The target is a GCN5-related N-acetyltransferase from Ktedonobacter.

Target sequence: MHNPSPQPVPLMTLRLHLRALKAEDAPALSAIMADPETLRYFNLAPFATLAACQAYVRALLLKQHQGQLVCWGIEQLDQRQLIGRIFLKNWRNDVPSAEVTYLLSRNAWGQGYMTEALTVVVAYCFEQTSLMCLEARCWKENQASARVLEKVGMRCEGPLPERYVAQGREPEVLLFRLQRTKSHGERCMANR

Starting binder sequence: SEREELERDIREAERTLRFLQRLKRRVERDRGISPRRKRRLVRIISRHIRNVERLLRRLRRRRK

Predicted starting complex, target first:
């Protein structure tokens, strides 16, 4: 079936505790997603109710239990406040590869938090899992996200050929890849 | 307890440090990365290593 996703091993940085996302995070996550600027470059909408957010978190945790995704909550270490989350999803067994996606509260932008978090997630992935390739997608307009992805070592592979509508727009989406070292110089491929 | 939480935090930070150190070595040995990109990545990873080392010193002082 699927190559099992790794469990979310807790990780710590100077300012962040990356821990398993939990059901009790739903109010904080809903509040983060209530700011439309936080979702500007996502194909996501704010939750209509806390119960809808709780159901969403429960569904993520179920997928994680089934080995289909790995999810960390990003908590500020000193304030113990959730400021975002990171997923590994779309696991492909033939490479193996996964897609990383992340969300960060608008109030936490511009402080290097996401580079700090993703660096330790990349380290975890390549040292504790069988992953040979990590992928990410970001809208061309989201230059801050592109800079984060480049700082953690990903390379832009160009626009995806498929178009989609998100929030009444048709964004150009760039594919980023990071390949773990192989003995033959083999490249990671984002295959269908 | 607070003591148990502190010991957990130390273990998690120590684990994170080990992953970063191993990633640094992997980047240094990666023949598929240009020397210029390698130096930039190593600089970034090294900064995070130093920051986790600073966190560990803070946590260990609280343990006494």
């Amino acid at each position: 079936m699927h190559n099992p996703s790794p469990q979310p091993v807790p990780l710590m940085t100077l300012r962040l505790h990356l821990r398993a996302l939990k059901a009790e995070d739903a109010p904080a996550l809903s509040a983060i997603m209530a700011d439309p600027e936080t979702l500007r470059y996502f194909n996501l909408a704010p939750f209509a109710t806390l119960a809808a957010c709780q159901a969403y978190v429960r569904a993520l945790l179920l997928k994680q239990h089934q080995g289909q995704l790995v999810c960390w909550g990003i908590e500020q270490l000193d304030q113990r406040q959730l400021i975002g989350r990171i997923f590994l999803k779309n696991w492909r067994n033939d490479v193996p590869s996964a897609e990383v996606t992340y969300l960060l509260s608008r109030n936490a932008w511009g402080q290097g938090y996401m580079t700090e978090a993703l660096t330790v997630v990349v380290a975890y992935c390549f040292e504790q899992t069988s992953l040979m390739c990590l992928e990410a997608r970001c809208w061309k307009e989201n230059q801050a996200s592109a800079r984060v992805l480049e700082k953690v070592g990903m390379r832009c592979e160009g626009p995806l050929p498929e178009r989609y509508v998100a929030q009444g727009r048709e964004p150009e989406v760039l594919l980023f890849r990071l390949q773990r070292t192989k003995s033959h110089g083999e490249r990671c491929m984002a295959n269908r | 307890s607070e003591r148990e939480e502190l010991e957990r935090d130390i273990r998690e930070a120590e684990r994170t440090l080990r992953f970063l150190q191993r990633l640094k070595r992997r980047v240094e040995r990666d023949r598929g990365i240009s020397p210029r990109r390698k130096r930039r990545l190593v600089r970034i990873i090294s900064r995070h290593i130093r920051n986790v080392e600073r966190l560990l010193r803070r946590l260990r002082r609280r343990r006494k």

Every structure and every change in binding described here is computed, not measured.

Q: In the binder's first helix, Glu12 hydrogen-bonds to target His17 and Leu20 rests on target Val120; loop residue Ile33 has no steady partner. I'm deciding whether to order p.Glu12Ala/p.Leu20Ala/p.Ile33Leu. Should it bind better or worse than the starting binder, our working design?

A: Far worse, by prediction, so it is set aside. Ala12 cannot make the hydrogen bond, and Ala20 only grazes target Ala123. Shortening either side chain could be responsible.

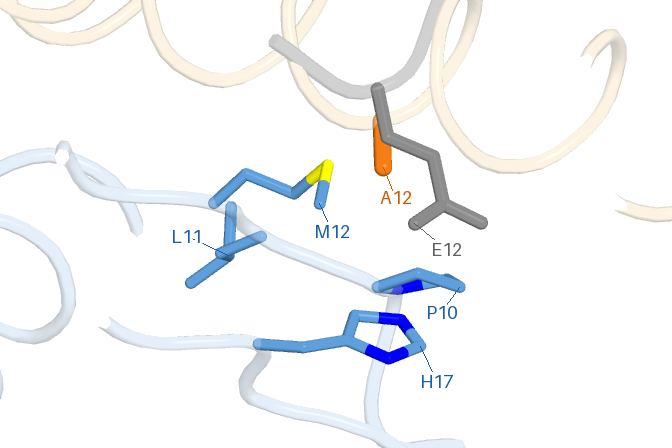
Position 12 in p.Glu12Ala beside target Pro10, Met12 and His17, with the old side chain gray, the new one orange and target residues blue. Throughout, dashed lines are the polar contacts of just the one model drawn; a bond that most other predictions lack is treated as absent in the text.

Q: Besides bonding to His17, binder Glu12 lies against target Pro10 and Met12, while Leu41, in the second helix, meets target Gly153. Before I put p.Glu12Arg/p.Leu41Ala on the order sheet, is it predicted to hurt binding?

A: Yes, modelled binding suffers. Arg12 touches His17 without hydrogen-bonding to it. Ala41 loses contact, and nearby binder Arg37 lets go of target Gly153 and Arg155, so the cost may come from either site.

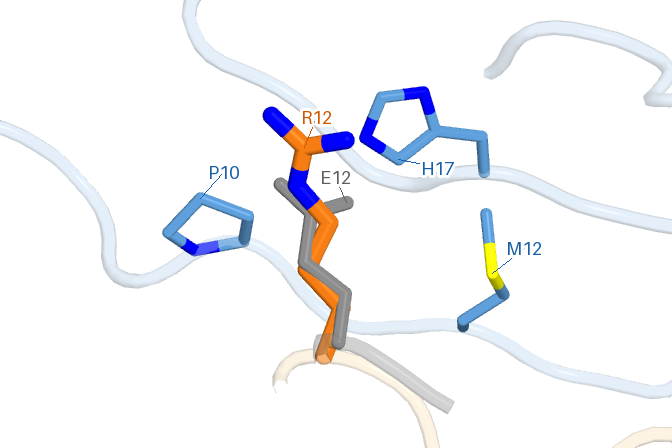
The p.Glu12Arg replacement with target Pro10, Met12 and His17.

Q: Binder Phe19 lies among target Leu11, Ala123, Tyr124 and Gln128, Arg37 bonds to the backbone of target Gly153, and Glu12 to target His17. Is p.Glu12His/p.Phe19Ala/p.Arg37Lys expected to enhance or reduce affinity?

A: It is expected to reduce it sharply. Lys37 keeps the backbone bond, but His12 reaches only Pro10 and Ala19 only Ala123. The first helix probably covers too little of the target.

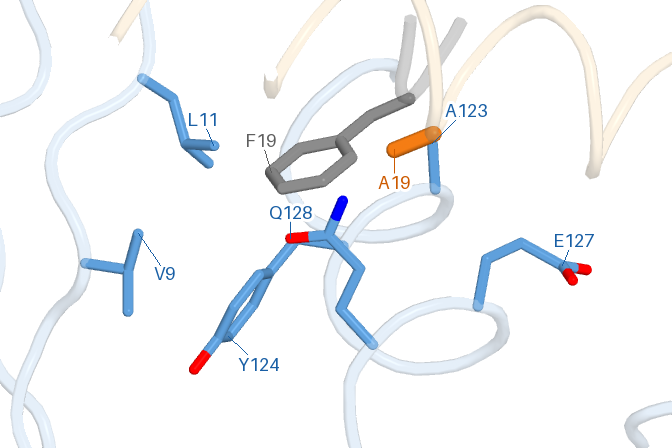
The p.Phe19Ala replacement with target Leu11, Ala123, Tyr124 and Gln128.

Q: Binder Thr16 hydrogen-bonds to the backbone of target Met12 and touches Val120, and loop residue Asp30 bonds to target Thr181. Could you say whether the modelled binder attaches better after p.Thr16Phe/p.Asp30Thr?

A: No, it is predicted to attach far less well, and its placement becomes uncertain. Phenylalanine has no hydroxyl for the backbone bond and may be too bulky here, though the loop replacement could also contribute.

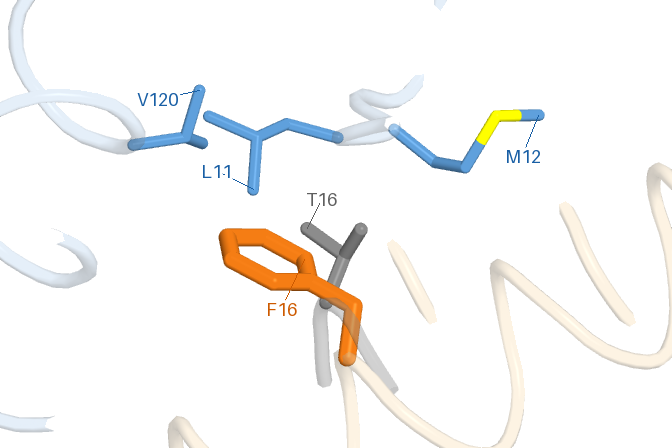
The p.Thr16Phe replacement with target Leu11, Met12 and Val120.

Q: Binder Leu20 touches target Val120, Arg37 meets target Gly153 and Arg155, and Arg31 has no steady contact. Does p.Leu20Trp/p.Arg31Thr/p.Arg37Leu strengthen predicted binding?

A: No, predicted binding gets much weaker. Trp20 spreads over target Thr119, Val120 and Ala123, but the binder shifts, Leu37 loses contact, and binder Arg15 gives up a backbone bond to target Pro10. The large ring may pry the helix out of position.

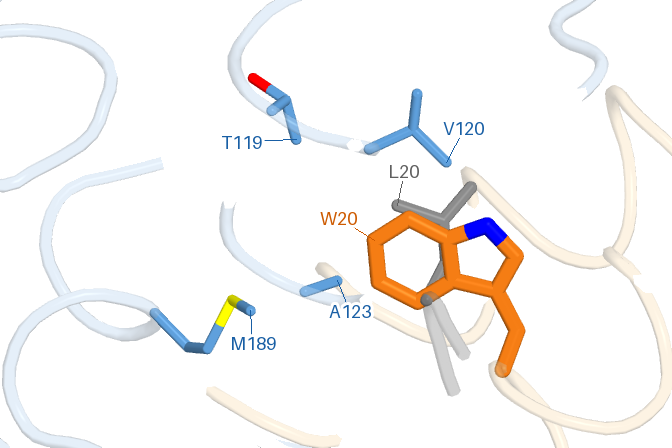
The p.Leu20Trp replacement with target Thr119, Val120 and Ala123.

Q: Binder Arg15 touches target Val9 and bonds to the Pro10 backbone, while Arg22 leans on target Glu127. If I order p.Arg15Ile/p.Arg22Lys, should I expect better or worse binding?

A: Neither; the prediction is about the same, and the working design stays. Ile15 merely brushes Val9, while Lys22 forms a salt bridge with Glu127. The loss and gain may cancel, or both may matter little.

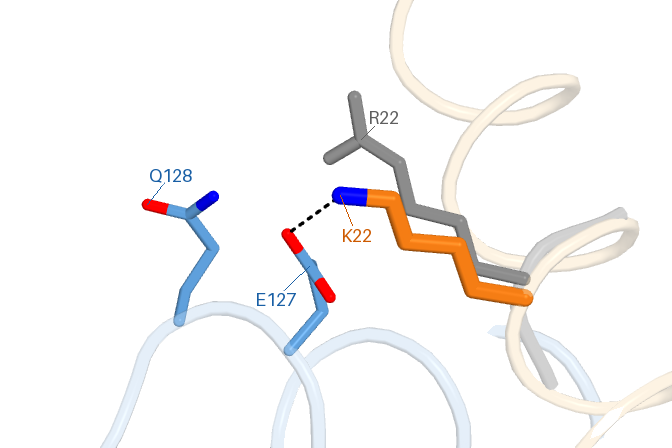
The p.Arg22Lys replacement with target Glu127 and Gln128.

Q: Along the binder's first helix, Ala13 touches target Met12, Arg15 holds target Val9 and Pro10, and Leu23 meets target Ala123. Would p.Ala13Asn/p.Arg15Lys/p.Leu23Pro hurt binding in the model?

A: Yes, computed binding suffers badly, and no reliable arrangement emerges. Proline lacks the backbone hydrogen a helix needs and is an obvious suspect, but polar Asn13 may also sit poorly against methionine.

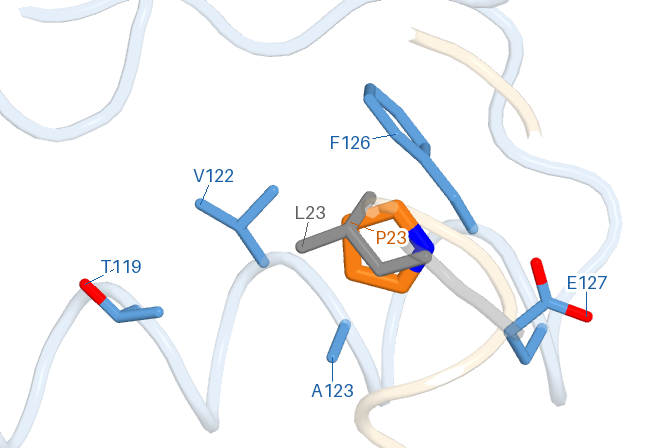
The p.Leu23Pro replacement, laid onto the earlier design's pose, with target Ala123, Phe126 and Glu127.

Q: Binder Arg26 forms a salt bridge with target Glu127, Ile44 rests on target Lys151, and Ala13 on target Met12. Is p.Ala13Asp/p.Arg26Glu/p.Ile44Ala expected to raise or lower affinity?

A: It is expected to lower it greatly, leaving the binder's position in doubt. Glu26 would face another negative charge, Asp13 would bring a charge to a greasy contact, and Ala44 offers less surface. Any of these could contribute.

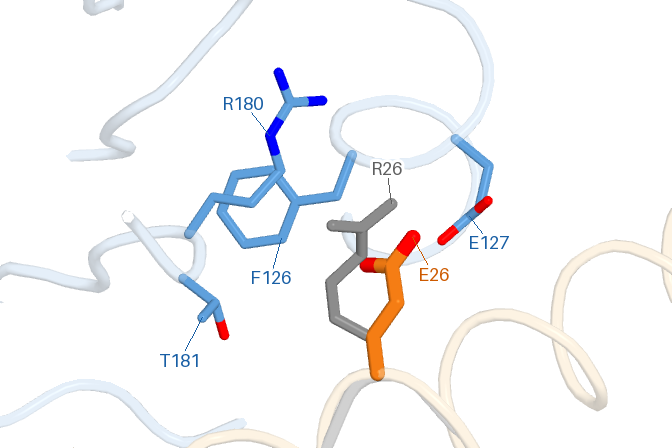
The p.Arg26Glu replacement, laid onto the earlier design's pose, with target Glu127, Arg180 and Thr181.

Q: Binder Asp9 and Thr16 both touch target Met12, with Thr16 also bonding to its backbone and meeting Val120. After p.Asp9Asn/p.Thr16Ser, is the binder predicted to attach better?

A: Yes, it attaches better in the model, and this variant becomes the working design. Asn9 stays against Met12, and Ser16 keeps the backbone bond while shedding its other contacts. Binder Glu5 gains a salt bridge to target Arg80, and Asp30 loses its bond to target Thr181. Removing a charge beside methionine, or a methyl group from a tight spot, may explain the gain.

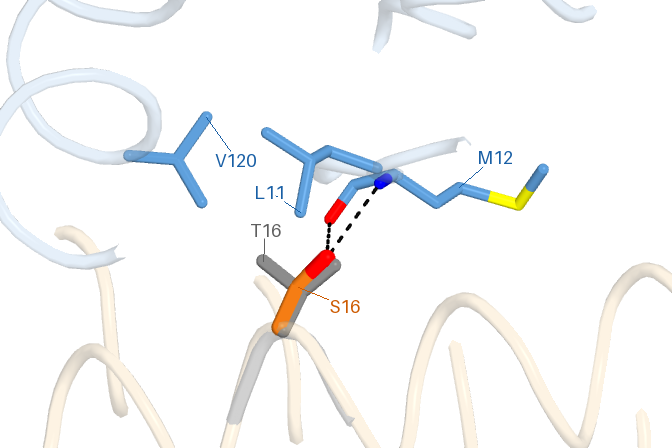
The p.Thr16Ser replacement with target Leu11, Met12 and Val120.

Q: On the binder's second helix, Leu55 nestles among target Met12, Leu14 and Leu77, Arg58 pairs with target Asp78, and Arg37 bonds to target Gly153. Does p.Arg37Lys/p.Leu55Ile/p.Arg58Ser strengthen computed binding?

A: No, computed binding gets far weaker, with no dependable placement. Serine cannot form the salt bridge, and isoleucine, branching nearer the backbone, may fit the hydrophobic patch less well than leucine.

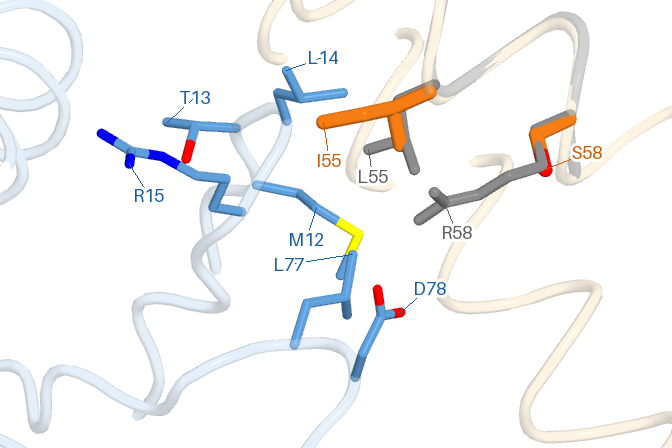
The p.Leu55Ile/p.Arg58Ser replacements, laid onto the earlier design's pose, with target Met12, Leu14, Leu77 and Asp78.

Q: Binder Glu12 bonds to target His17, and loop residue Gly32 has no steady partner. I'm weighing an order for p.Glu12Gln/p.Gly32Leu. Is it predicted to bind better or worse?

A: Neither; predicted binding is about the same, so it is not carried forward. Gln12 keeps the hydrogen bond and the contacts with target Pro10 and Met12, while Leu32 skims target Arg155 and Glu186. Since alanine, arginine and histidine lost that bond in poorer variants, bonding probably matters more than negative charge here.

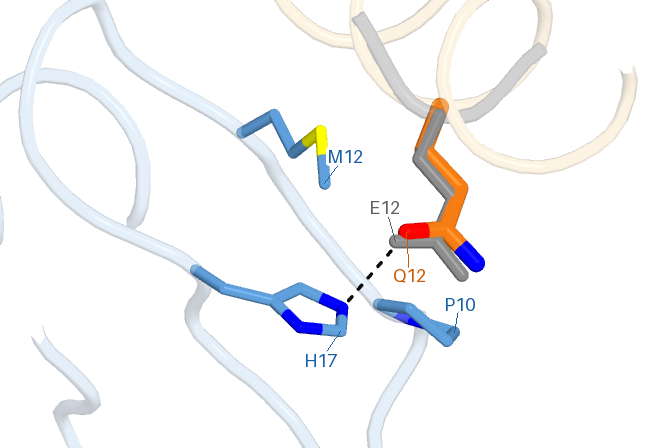
The p.Glu12Gln replacement with target Pro10, Met12 and His17.

Q: Binder Phe19 now touches target Leu11, Ala123, Tyr124, Glu127 and Gln128; Leu23 touches target Val122 and Ala123, and Asn51 target Leu14. Before p.Phe19Val/p.Leu23Arg/p.Asn51Asp goes on the order sheet, should I expect it to hurt binding?

A: No, it is predicted to help, and it becomes the working design. Val19 retains Ala123, Tyr124 and Gln128, while binder Arg15 takes up Leu11. Arg23 stretches from Ala123 to target Phe126, and Asp51 stays on Leu14. Arginine's long chain may suit this helical face, but no replacement can be credited alone.

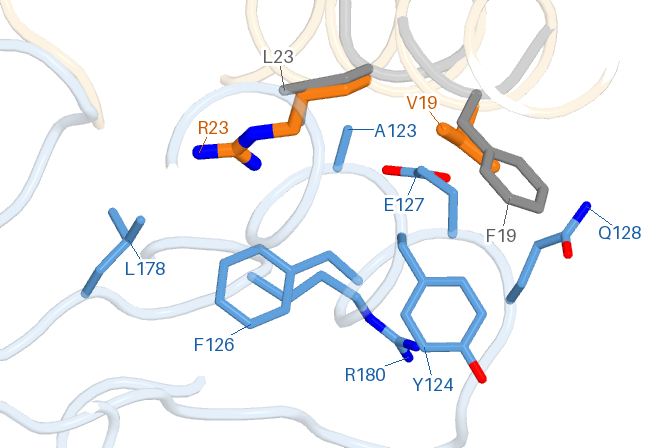
The p.Phe19Val/p.Leu23Arg replacements with target Ala123, Tyr124, Phe126 and Gln128.

Q: Binder Val19 sits against target Ala123, Tyr124 and Gln128, and Arg11 makes no steady contact. Is p.Arg11Glu/p.Val19Trp expected to be affinity-enhancing or affinity-reducing?

A: It is expected to be neither, and the working design stands. Trp19 adds target Val9 and Leu11 and a hydrogen bond to Gln128, but binder Arg15 loses its hold on target Val9, Pro10 and Leu11. The ring seems to trade its neighbor's contacts for its own.

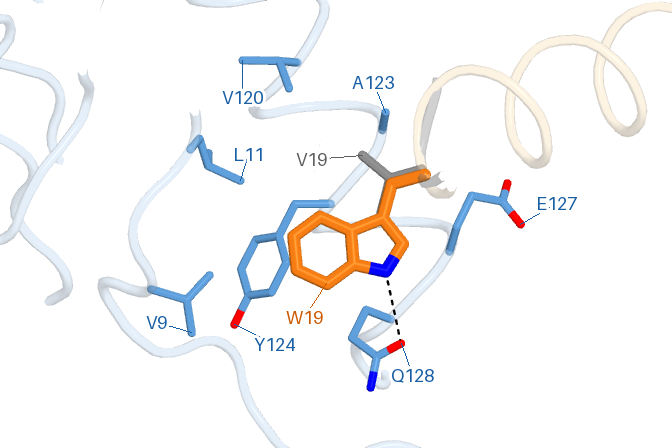
The p.Val19Trp replacement with target Val9, Leu11, Ala123, Tyr124 and Gln128.

Q: Binder Glu5 pairs with target Arg80, and Asn9 touches target Met12. Could you say whether p.Glu5Asp/p.Asn9Trp makes the modelled binder attach better?

A: No, it is predicted to attach about as before and is not kept. The shorter Asp5 loses the salt bridge, while Trp9 lies against both Met12 and Arg80. Either the ring compensates or the bridge contributes little.

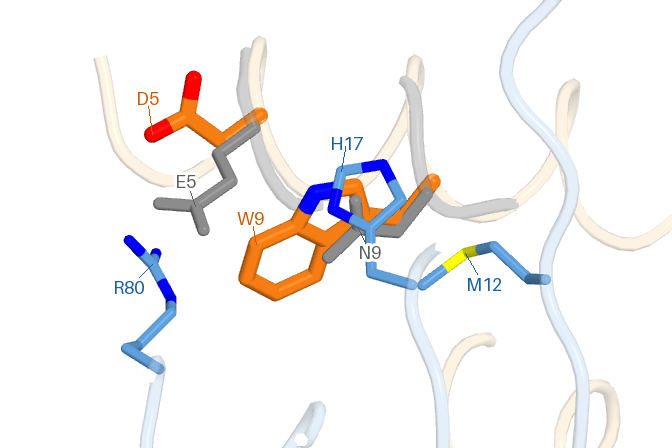
The p.Glu5Asp/p.Asn9Trp replacements with target Met12, His17 and Arg80.

Q: Binder Ala13 now only lightly touches target Met12, while Leu55 meets target Met12, Leu14 and Leu77. Does p.Ala13Asn/p.Leu55Phe strengthen predicted binding?

A: No, predicted binding falls steeply, and the model cannot place the binder with confidence. Both side chains grow near Met12, so crowding is plausible. Every variant with a larger, polar residue at position 13 has fared this way, though always alongside other replacements.

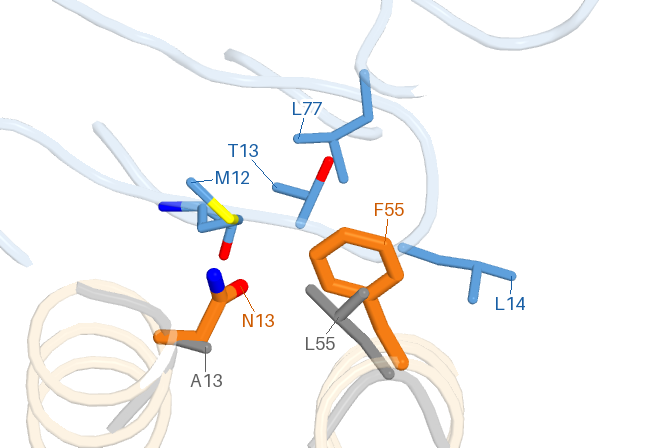
The p.Ala13Asn/p.Leu55Phe replacements, laid onto the earlier design's pose, with target Met12, Thr13, Leu14 and Leu77.

Q: Binder Glu5 forms its salt bridge with target Arg80, and Leu55 covers the target's Met12, Leu14 and Leu77 patch. Would an order of p.Glu5Arg/p.Leu55Gln be expected to bind better or worse?

A: Far worse; computed binding drops and the arrangement is unresolved. Arg5 would confront a like charge, and Gln55 would put a polar amide on a hydrophobic surface. Losing the bridge was tolerated with Asp5, which suggests repulsion or the loss of leucine as the cause.

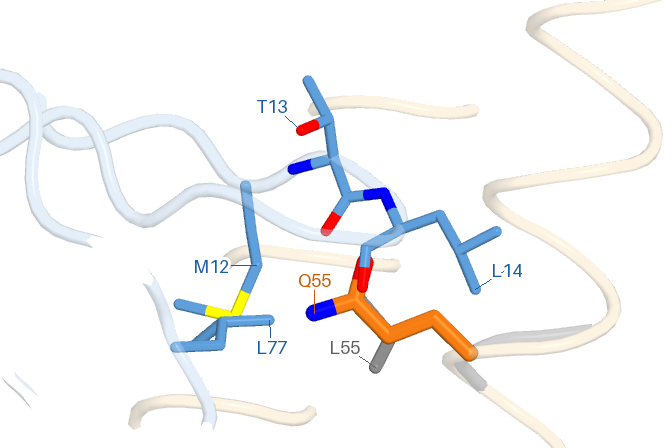
The p.Leu55Gln replacement, laid onto the earlier design's pose, with target Met12, Leu14 and Leu77.

Q: Binder Ser16 bonds to the target's Met12 backbone, Leu20 rests on target Thr119 and Val120, and Arg23 on target Ala123 and Phe126. Before I order p.Ser16Ile/p.Leu20Ser/p.Arg23Gln, is it predicted to hurt binding?

A: Yes, modelled binding suffers heavily, and no trustworthy complex results. Ile16 has no hydroxyl, Ser20 gives up hydrophobic bulk, and Gln23 has less reach. Together they probably undo the center of the interface.

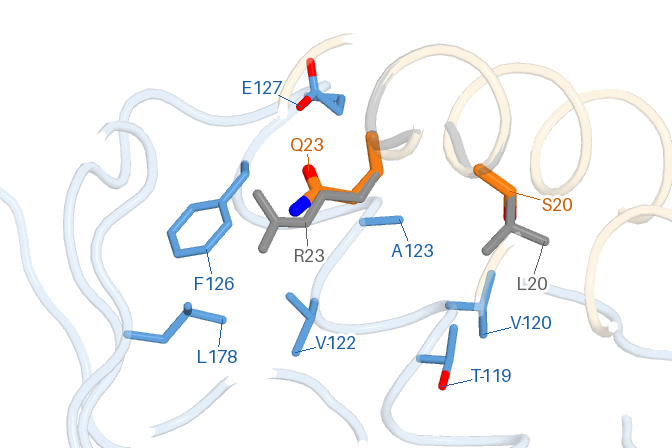
The p.Leu20Ser/p.Arg23Gln replacements, laid onto the earlier design's pose, with target Thr119, Val120, Ala123 and Phe126.

Q: Binder Val19 and Arg23 share target Ala123, with Arg23 also reaching Phe126, and Leu55 touches target Met12, Leu14 and Leu77. Is p.Val19Ile/p.Arg23Lys/p.Leu55His expected to enhance or reduce affinity?

A: It is expected to reduce it strongly. Ile19 and His55 keep their predecessors' partners, Lys23 exchanges Phe126 for Glu127, and binder Leu41 leaves target Gly153. These contacts alone hardly explain so large a drop, though polar histidine may suit the hydrophobic patch poorly.

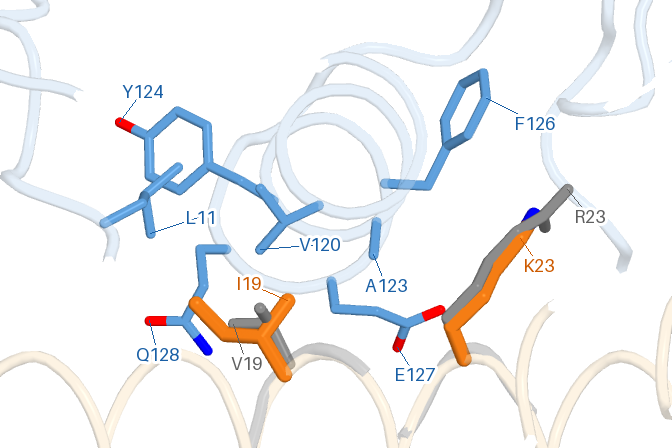
The p.Val19Ile/p.Arg23Lys replacements with target Ala123, Tyr124, Phe126 and Glu127.

The best design overall carries p.Asp9Asn/p.Thr16Ser/p.Phe19Val/p.Leu23Arg/p.Asn51Asp. It is predicted to bind far better than the starting binder, with a confidently modelled interface.

Final binder sequence: SEREELERNIREAERSLRVLQRRKRRVERDRGISPRRKRRLVRIISRHIRDVERLLRRLRRRRK

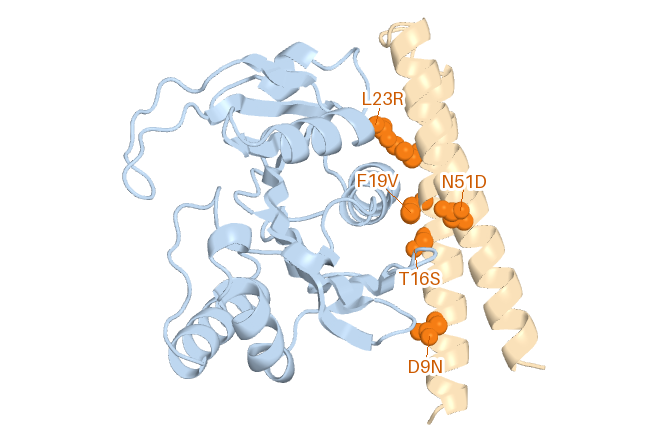
The whole final complex, with the target pale blue, the binder pale orange and the side chains that differ from the start as orange spheres.

Because replacements always came in groups, the preferences of single positions are inferences. Around the target's Met12 loop, the predictions favor a small hydroxyl side chain at binder position 16 for the backbone bond, glutamate or glutamine at 12 to reach target His17, alanine at 13, and leucine at 55 against target Met12, Leu14 and Leu77. Every variant that replaced Leu55 fared far worse.

Along the target helix from Thr119 to Gln128, they favor leucine at binder position 20, a hydrophobic residue larger than alanine at 19, arginine at 23 reaching target Phe126, and a positive charge at 26 facing target Glu127. Binder Arg37 and Leu41 near target Gly153 are worth keeping, while positions 9, 15 and 22 appear more forgiving.

The predictions argue against bulky hydrophobic residues at binder position 16, larger polar ones at 13, much smaller or larger ones at 20, proline within the helix, and like charges facing target Glu127 or Arg80. Extra contact is not enough in itself: tryptophan at 9, 19 or 20 touches more of the target, yet none of those variants improves predicted binding.